The target is 6-carboxy-5,6,7,8-tetrahydropterin synthase, with this sequence: MTITKIIEFDMGHRIPNHKSQCRNLHGHRYKLELNIEGEVQKEVGRSEEGMVFDFIDVKTLLMNEVHSKCDHAFMFYEKDPVLAVFAKKNKSLKFVSVPFIPTAENISDWIFNILSKKIEIISKKKFHLQGIKLWETPTSSAFISKKN

The starting design is a 73-residue minibinder: GGFGVATNEERNAQVYFMLDDNGEAKAIVFLNLADSADNVVPIDLGDVDVSKVDDETLDKIIDAAEEKLAAQQ

Computed backbone of the complex, before any changes:
Amino acid sequence: MTITKIIEFDMGHRIPNHKSQCRNLHGHRYKLELNIEGEVQKEVGRSEEGMVFDFIDVKTLLMNEVHSKCDHAFMFYEKDPVLAVFAKKNKSLKFVSVPFIPTAENISDWIFNILSKKIEIISKKKFHLQGIKLWETPTSSAFISKKN
Amino acid sequence: GGFGVATNEERNAQVYFMLDDNGEAKAIVFLNLADSADNVVPIDLGDVDVSKVDDETLDKIIDAAEEKLAAQQ
Repeated sequence: MTITKIIEFDMGHRIPNHKSQCRNLHGHRYKLELNIEGEVQKEVGRSEEGMVFDFIDVKTLLMNEVHSKCDHAFMFYEKDPVLAVFAKKNKSLKFVSVPFIPTAENISDWIFNILSKKIEIISKKKFHLQGIKLWETPTSSAFISKKN
Repeated sequence: GGFGVATNEERNAQVYFMLDDNGEAKAIVFLNLADSADNVVPIDLGDVDVSKVDDETLDKIIDAAEEKLAAQQ
């Protein structure tokens, strides 16, 4: 059984090596789809009876690990010569410094690894992260899964 | 509209809206396509509703950034 939860967040990012000078700064309303696979829990009288993973707990996980860090933030490559300097001078601003160029592909890989590790701990082998899909725009997305 | 990059092409300026440590909205103004960190200027928005920024408000934000940059030189 696969269950799905979606969240959205607003984030800016910069791709420092982009060929087009007017395309190296972007802001998106990202849509993140989380797919969790497991069996429906059958232990009688438990809160999770009839569930794979409670959607309230899925939402809490996504809010704590992704939304709280990324929403209304600016993600930049830690070696970006412009943003690294600016962020150091403006530490009260909500930045996300990352060791990769913040493309949809690399952001998806980063999110997948964070969530997969957390779900592995929480699940006690009852369920796992099957995959995520991250829309950068309504028509542009990256997908990564357990076998990816 | 929603969050994103607001652009004034005639002024070579882009504006991104973000939050500070207190959850307050700020505009980050990228002047001259941000070829230098000196041309990236933060502006406090106060009570501005970032979902309702029109062209007049965008021009005022860019004006404030240009004034702030000039005062630092």

The binder lays its strands across a site with a hydrophobic patch, made of target L25, F74, F86 and L93. Beside the patch lie target D10 and the exposed backbone around G12, a polar loop carrying Q21, and a helix presenting V82 and V85. All structures and binding effects here are computed, and none is measured. Each design is built from the running best and compared with it, and its swaps carry forward only if it wins.

If I introduce D38Y and V41A, does binding go down? Yes, it is predicted to drop. Binder D38 and V41 only graze target K89 and F86, respectively. The variant cannot be placed reliably on the target, so contacts offer no explanation. The starting design remains the running best.

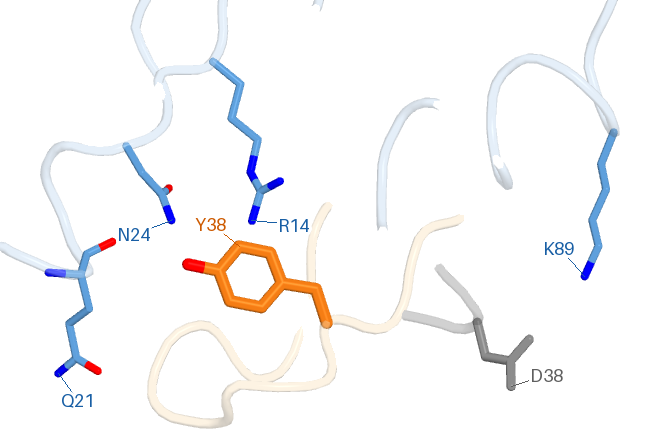
D38Y is laid onto the earlier pose near target R14, Q21, N24 and K89, with the old side chain gray, the new one orange and target residues blue. Throughout, dashed lines are the polar contacts of just the one model drawn; the text counts only contacts that most of the models share.

After L33D and A37V, does the binder bind more or less avidly? More avidly, the prediction says, and this becomes the running best. Binder loop residue L33 rests against target Q21. Aspartate keeps that contact and hydrogen-bonds to the backbone of target C22, while its own backbone bonds to target R14. Binder V37 keeps target V85 and trades V82 for F86. A polar residue plausibly suits the polar loop, though either swap could be responsible.

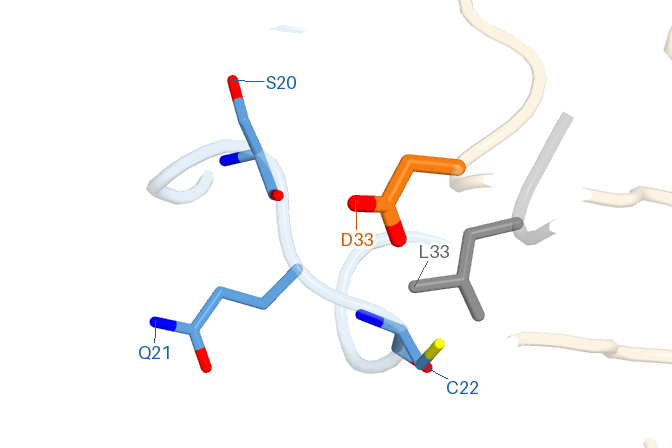
L33D is shown beside target S20, Q21 and C22.

Would F3M, V5F, M18Y and D20S strengthen the binder's grip? No, the modelled grip weakens sharply. On the binder's first strand, M3 and F5 still meet the target. On the second, M18 lies against target F74, L93 and K94, whereas tyrosine merely brushes H72 and L93. Binder positions 20 and 21 also let go of target S92, so a loosened second strand may explain the loss.

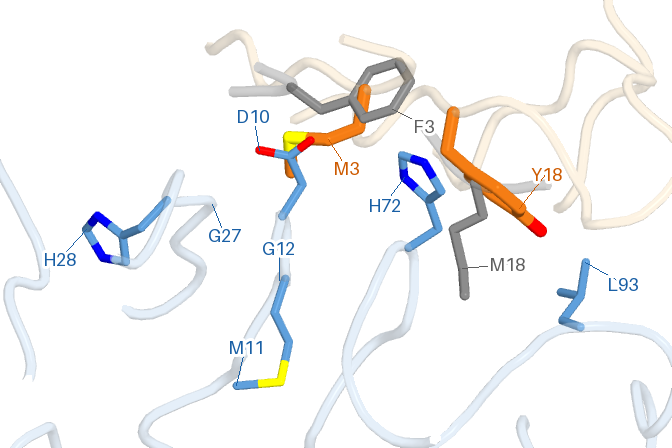
F3M and M18Y appear with target residues including D10, M11, G27, H72 and L93.

So if I introduce F3Q, L19E, V37A and N39D, does binding go down? No, predicted binding goes up, giving a new running best. Binder F3 leans on target D10 and H72, while Q3 hydrogen-bonds to D10, touches H28 and pairs its backbone with target G27. That polar fit may outweigh hydrogen bonds lost elsewhere and binder position 19's lost contact with target H72. Binder A37 returns to target V82 and V85, and binder D39 finds no lasting partner.

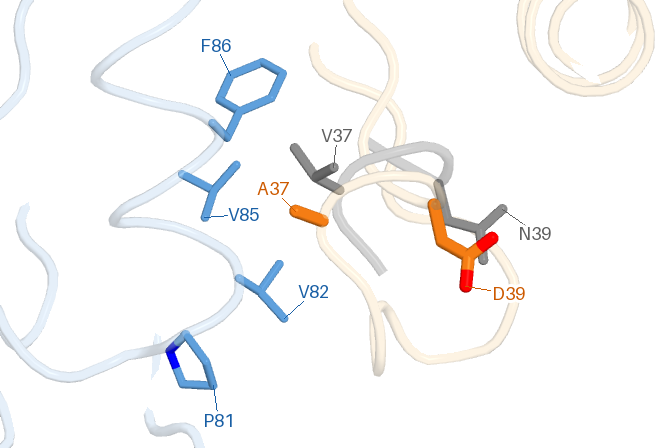
V37A and N39D are shown with target P81, V82, V85 and F86.

After Y16M, E19V, D33V and D35S, is the target bound more or less avidly? Less avidly, by prediction. Binder Y16, on the second strand, sits against target G12, L25 and F74 and hydrogen-bonds to the G12 backbone. Flexible methionine holds none of these, suggesting that the spot favors a broad ring. The other swaps alter little in their own contacts, with binder V33 still against target Q21.

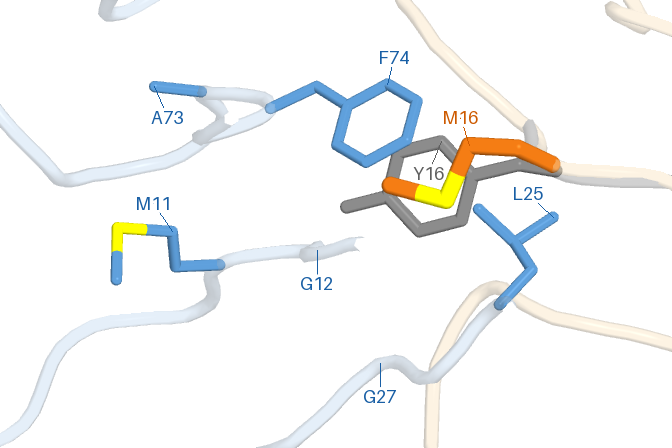
Y16M is drawn among target M11, G12, L25, G27, A73 and F74.

Would G1S, G2Q, K26G and D33A tighten the grip? No, it is predicted to be far weaker. Binder G1's backbone bonds to target L25 and G27 disappear, although binder Q2 now bonds to G27. Removing the binder's K26 side chain gives up target L93, and binder A33 hardly reaches target Q21. Small gains elsewhere apparently cannot cover these losses.

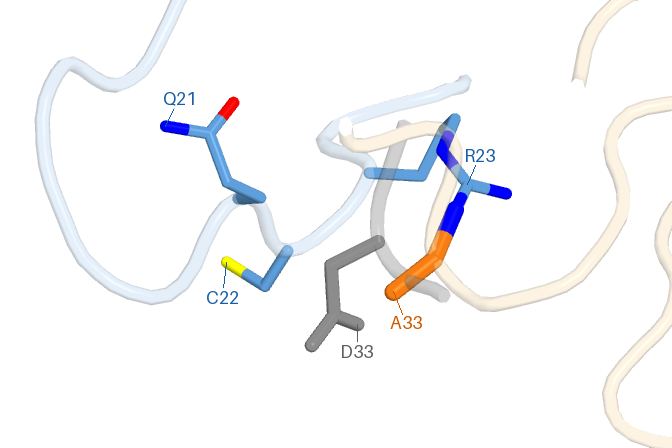
D33A is shown next to target Q21, C22 and R23.

If I make G2S, Q14N, D21E and A34K, does binding fall? Yes, computed binding falls. Binder N14 and E21 keep their predecessors' contacts, and S2 gains target H26. The visible loss is the hydrogen bond from the backbone of binder position 34 to target R14, but the contacts explain this result only weakly.

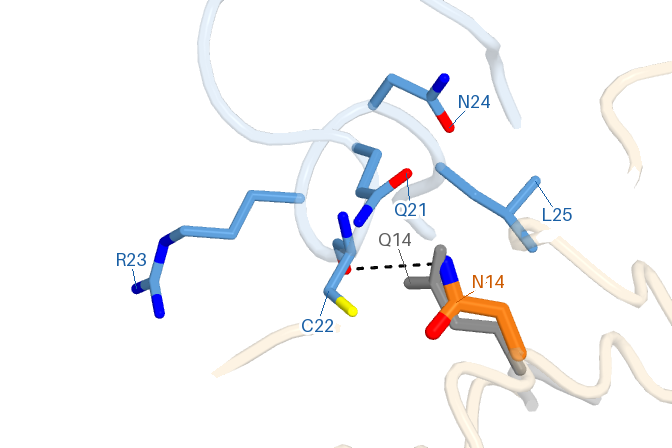
Q14N appears beside the target stretch from Q21 to L25.

With I28V, F30T, D33S and D35M, does the binder hold on more or less avidly? Less avidly, it seems from the prediction. On the binder's third strand, V28 trades target L93 for L25, and T30 only skims L25, where phenylalanine sits firmly. Binder S33 loses target Q21. The smaller strand residues probably cover the hydrophobic patch less well.

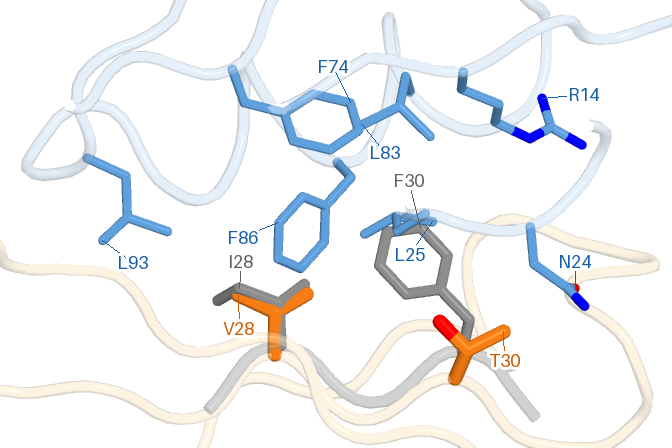
I28V and F30T are drawn with target residues including L25, F74, F86 and L93.

Would Q14W and M18D strengthen the grip? No, predicted binding is much weaker, and no trustworthy pose emerges. Binder Q14 hydrogen-bonds to the backbone of target C22, and M18 covers target F74 and L93. Pressing a charge against those nonpolar residues could be costly, as could tryptophan's bulk, but without a pose both are guesses.

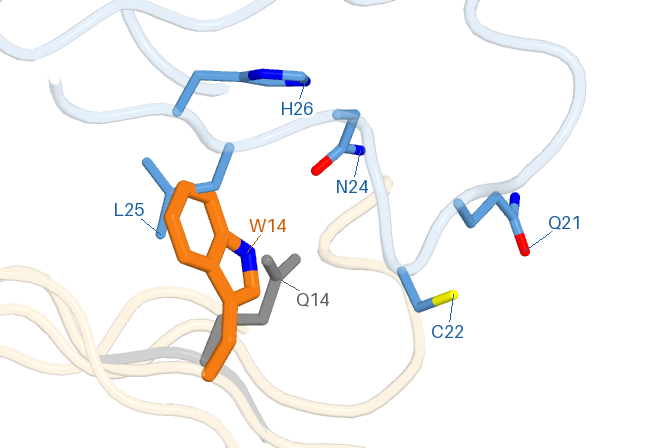
Q14W is laid onto the earlier pose beside target Q21, C22, N24, L25 and H26.

So if I introduce Q14F and Y16W, does binding go down? No, it is predicted to rise, and both swaps join the running best. Binder F14 lies on target L25 and H26, while W16 spans target M11, G12, G27 and F74. Each gives up a hydrogen bond to the target's backbone, but binder M18, I28 and F30 now reach target F95. Broader nonpolar contact may repay the lost bonds.

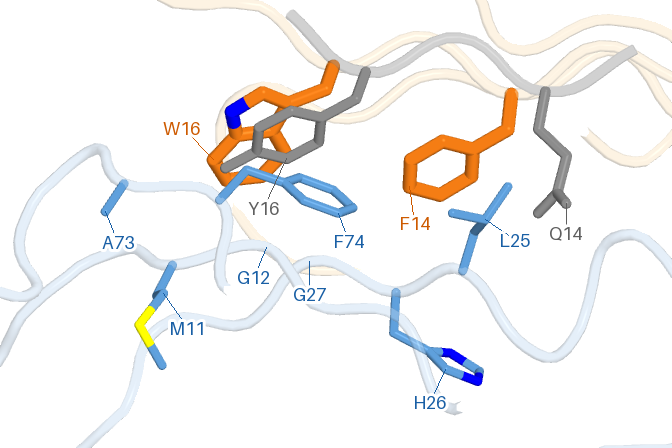
Y16W and Q14F are shown with target residues including M11, G12, L25, H26 and F74.

After F14Q and D21E, does the binder bind more or less avidly? Far less avidly, as modelled. Binder Q14 bonds to the backbone of target L25 but leaves H26, and the contacts with target F95 vanish. Binder E21 holds target S92 just as aspartate does. Lost packing may matter, but the two swaps cannot be separated here.

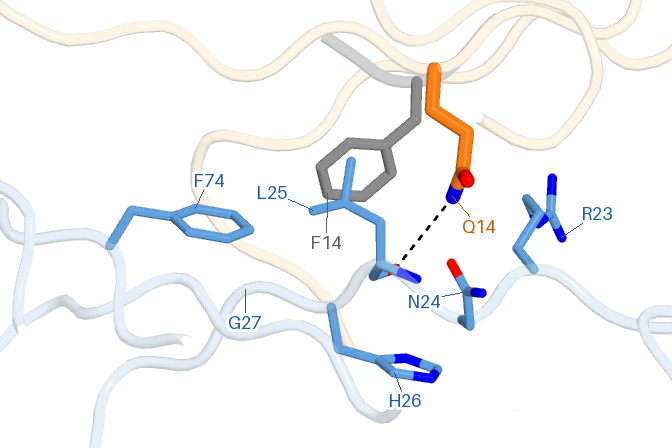
F14Q is drawn with target R23 through G27 and F74.

Would V5A, F30R, S36N and V40F improve the grip? No, the predicted grip weakens greatly. Binder F30 covers target L25, F74 and F95, whereas arginine meets only N24. Binder F40 spreads further over the hydrophobic patch, and binder D35 gains a salt bridge with target R23. These gains seemingly cannot offset replacing a ring on that patch with a charged side chain.

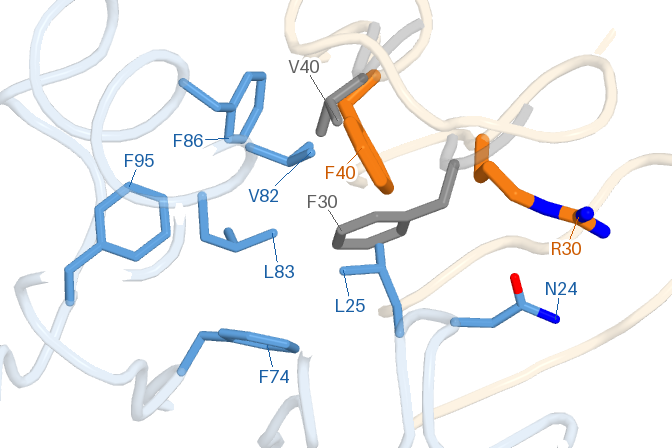
V40F and F30R appear among target residues including N24, L25, F74, F86 and F95.

If I bring in K26R, I28Y, D33H and P42L, does binding drop? Yes, steeply, according to the prediction. Binder R26 loses target L93, Y28 and L42 lose target F86, and H33 moves to target N24 and L25. The whole binder shifts, taking its W16 off target M11, G12 and G27, so blame is hard to assign.

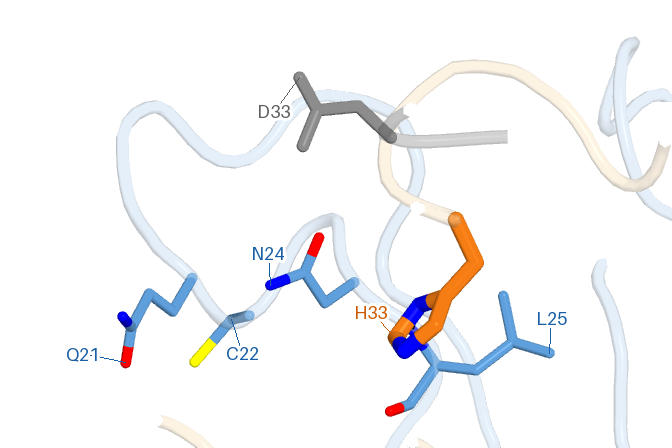
D33H is shown with target Q21, C22, N24 and L25.

After K26R and D33E, is binding more or less avid? Much less avid, the prediction suggests, although both swaps preserve charge. Binder R26 still touches target L93, but E33 loses target Q21 and the hydrogen bond to the C22 backbone. Binder I28 and F30 also leave target F95. Glutamate may simply be too long for the fit that aspartate makes.

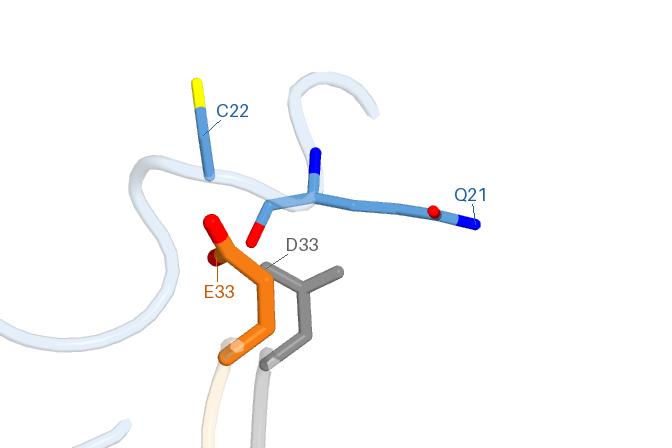
D33E is drawn beside target Q21 and C22.

Would F14Q, M18F, V41F and K52A strengthen the grip? Yes, modelled binding strengthens, making this the running best. Binder Q14 now hydrogen-bonds to the backbone of target N24 and L25, and binder Q3 gains a bond to the backbone of target H28. Binder F18 touches the target less than methionine does, F41 grazes target F86, and position 52 makes no steady contact either way. Since F14Q appears in both a loss and a gain, its effect may depend on its companions, or D21E may account for the earlier loss.

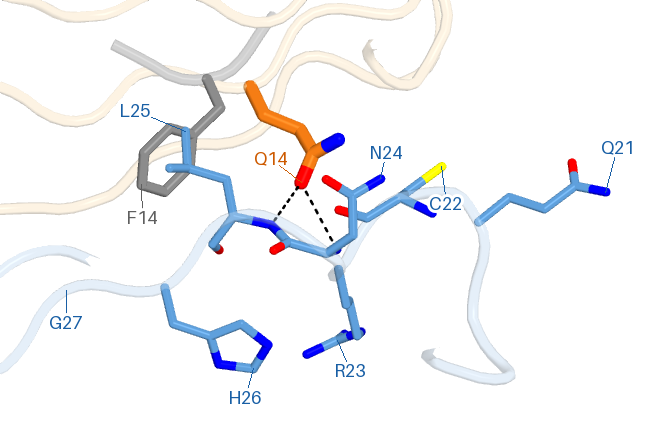
F14Q is shown along the target stretch from Q21 to G27.

So if I introduce Q3M and D35I, does binding go down? Yes, it is expected to drop. Binder M3 still lies against target D10 and H28, but its side chain cannot replace glutamine's hydrogen bond to the H28 backbone, a likely cost. Binder W16 also loses target M11, while position 35 only brushes target V82 with either residue.

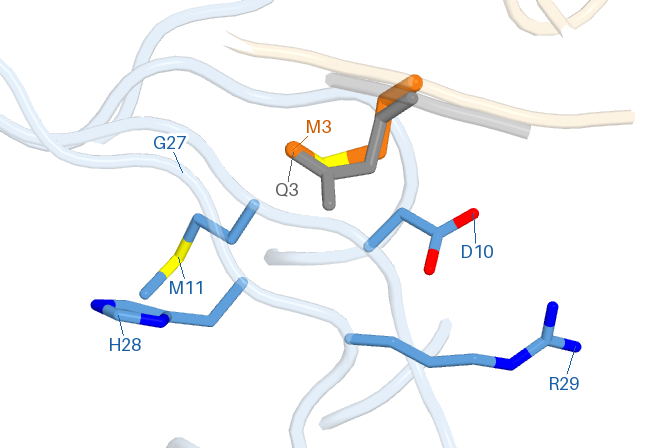
Q3M appears with target D10, M11, G27, H28 and R29.

After D33N and A37M, does the binder bind more or less avidly? Far less avidly, by computation. Binder D33 rests on target Q21 and bonds through its backbone to target N24, whereas asparagine makes only glancing contacts. Binder M37 trades target V82 for K89, and binder P42 loses target N90. The missing charge, the added bulk against the helix, or both could be at work.

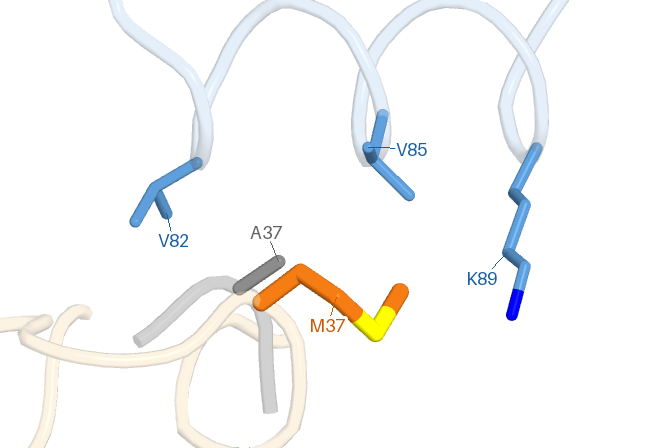
A37M is drawn against target V82, V85 and K89.

Would E19H and I28F firm up the grip? No, it is predicted to weaken markedly. Binder F28 keeps target F74, F86 and L93 and adds F95. However, binder position 19 loses its backbone bond to target H72, and Q3 loses its bond to target H28. The larger ring may push the strands out of place, though H19 could also contribute.

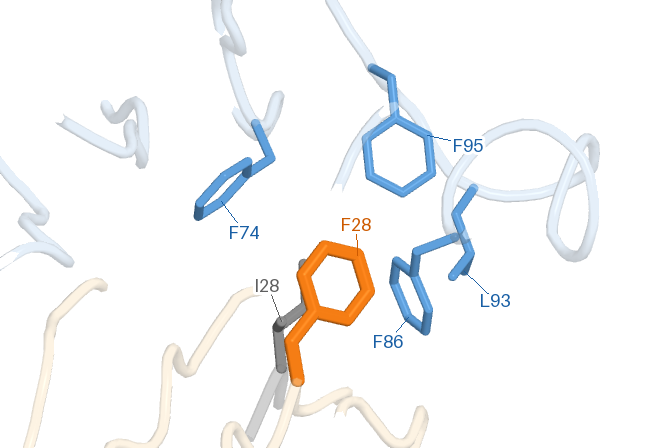
I28F is shown among target F74, F86, L93 and F95.

The best design overall is the one that adds F14Q, M18F, V41F and K52A, and it is predicted to bind far better than the start, with a confidently modelled interface. Its net swaps are F3Q, Y16W, M18F, L19E, L33D, N39D, V41F and K52A, since positions 14 and 37 return to their original residues.

Its sequence is: GGQGVATNEERNAQVWFFEDDNGEAKAIVFLNDADSADDVFPIDLGDVDVSAVDDETLDKIIDAAEEKLAAQQ

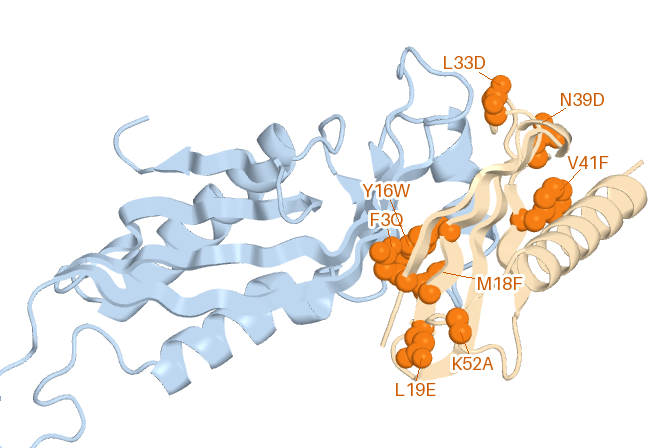
The whole complex shows the target in pale blue and the binder in pale orange, with side chains that differ from the start as orange spheres.

What, then, does this target want from a binder? Because the swaps come in groups, each preference is an inference, but the predictions favor a hydrophobic center edged with hydrogen bonds. In the center they favor a large aromatic at binder position 16, over target M11, G12 and F74, with isoleucine at 28 and phenylalanine at 30. Binder V40 and P42 cover target F86, and a small residue at 37 suits the helix. At the edges they favor glutamine at binder position 3 and aspartate at 33, while position 14 can take glutamine or phenylalanine depending on its companions.

The predictions disfavor designs that put charged or small polar residues on the hydrophobic patch, resize binder I28, remove the ring at 16, or replace binder K26 or D33, even with a close chemical relative.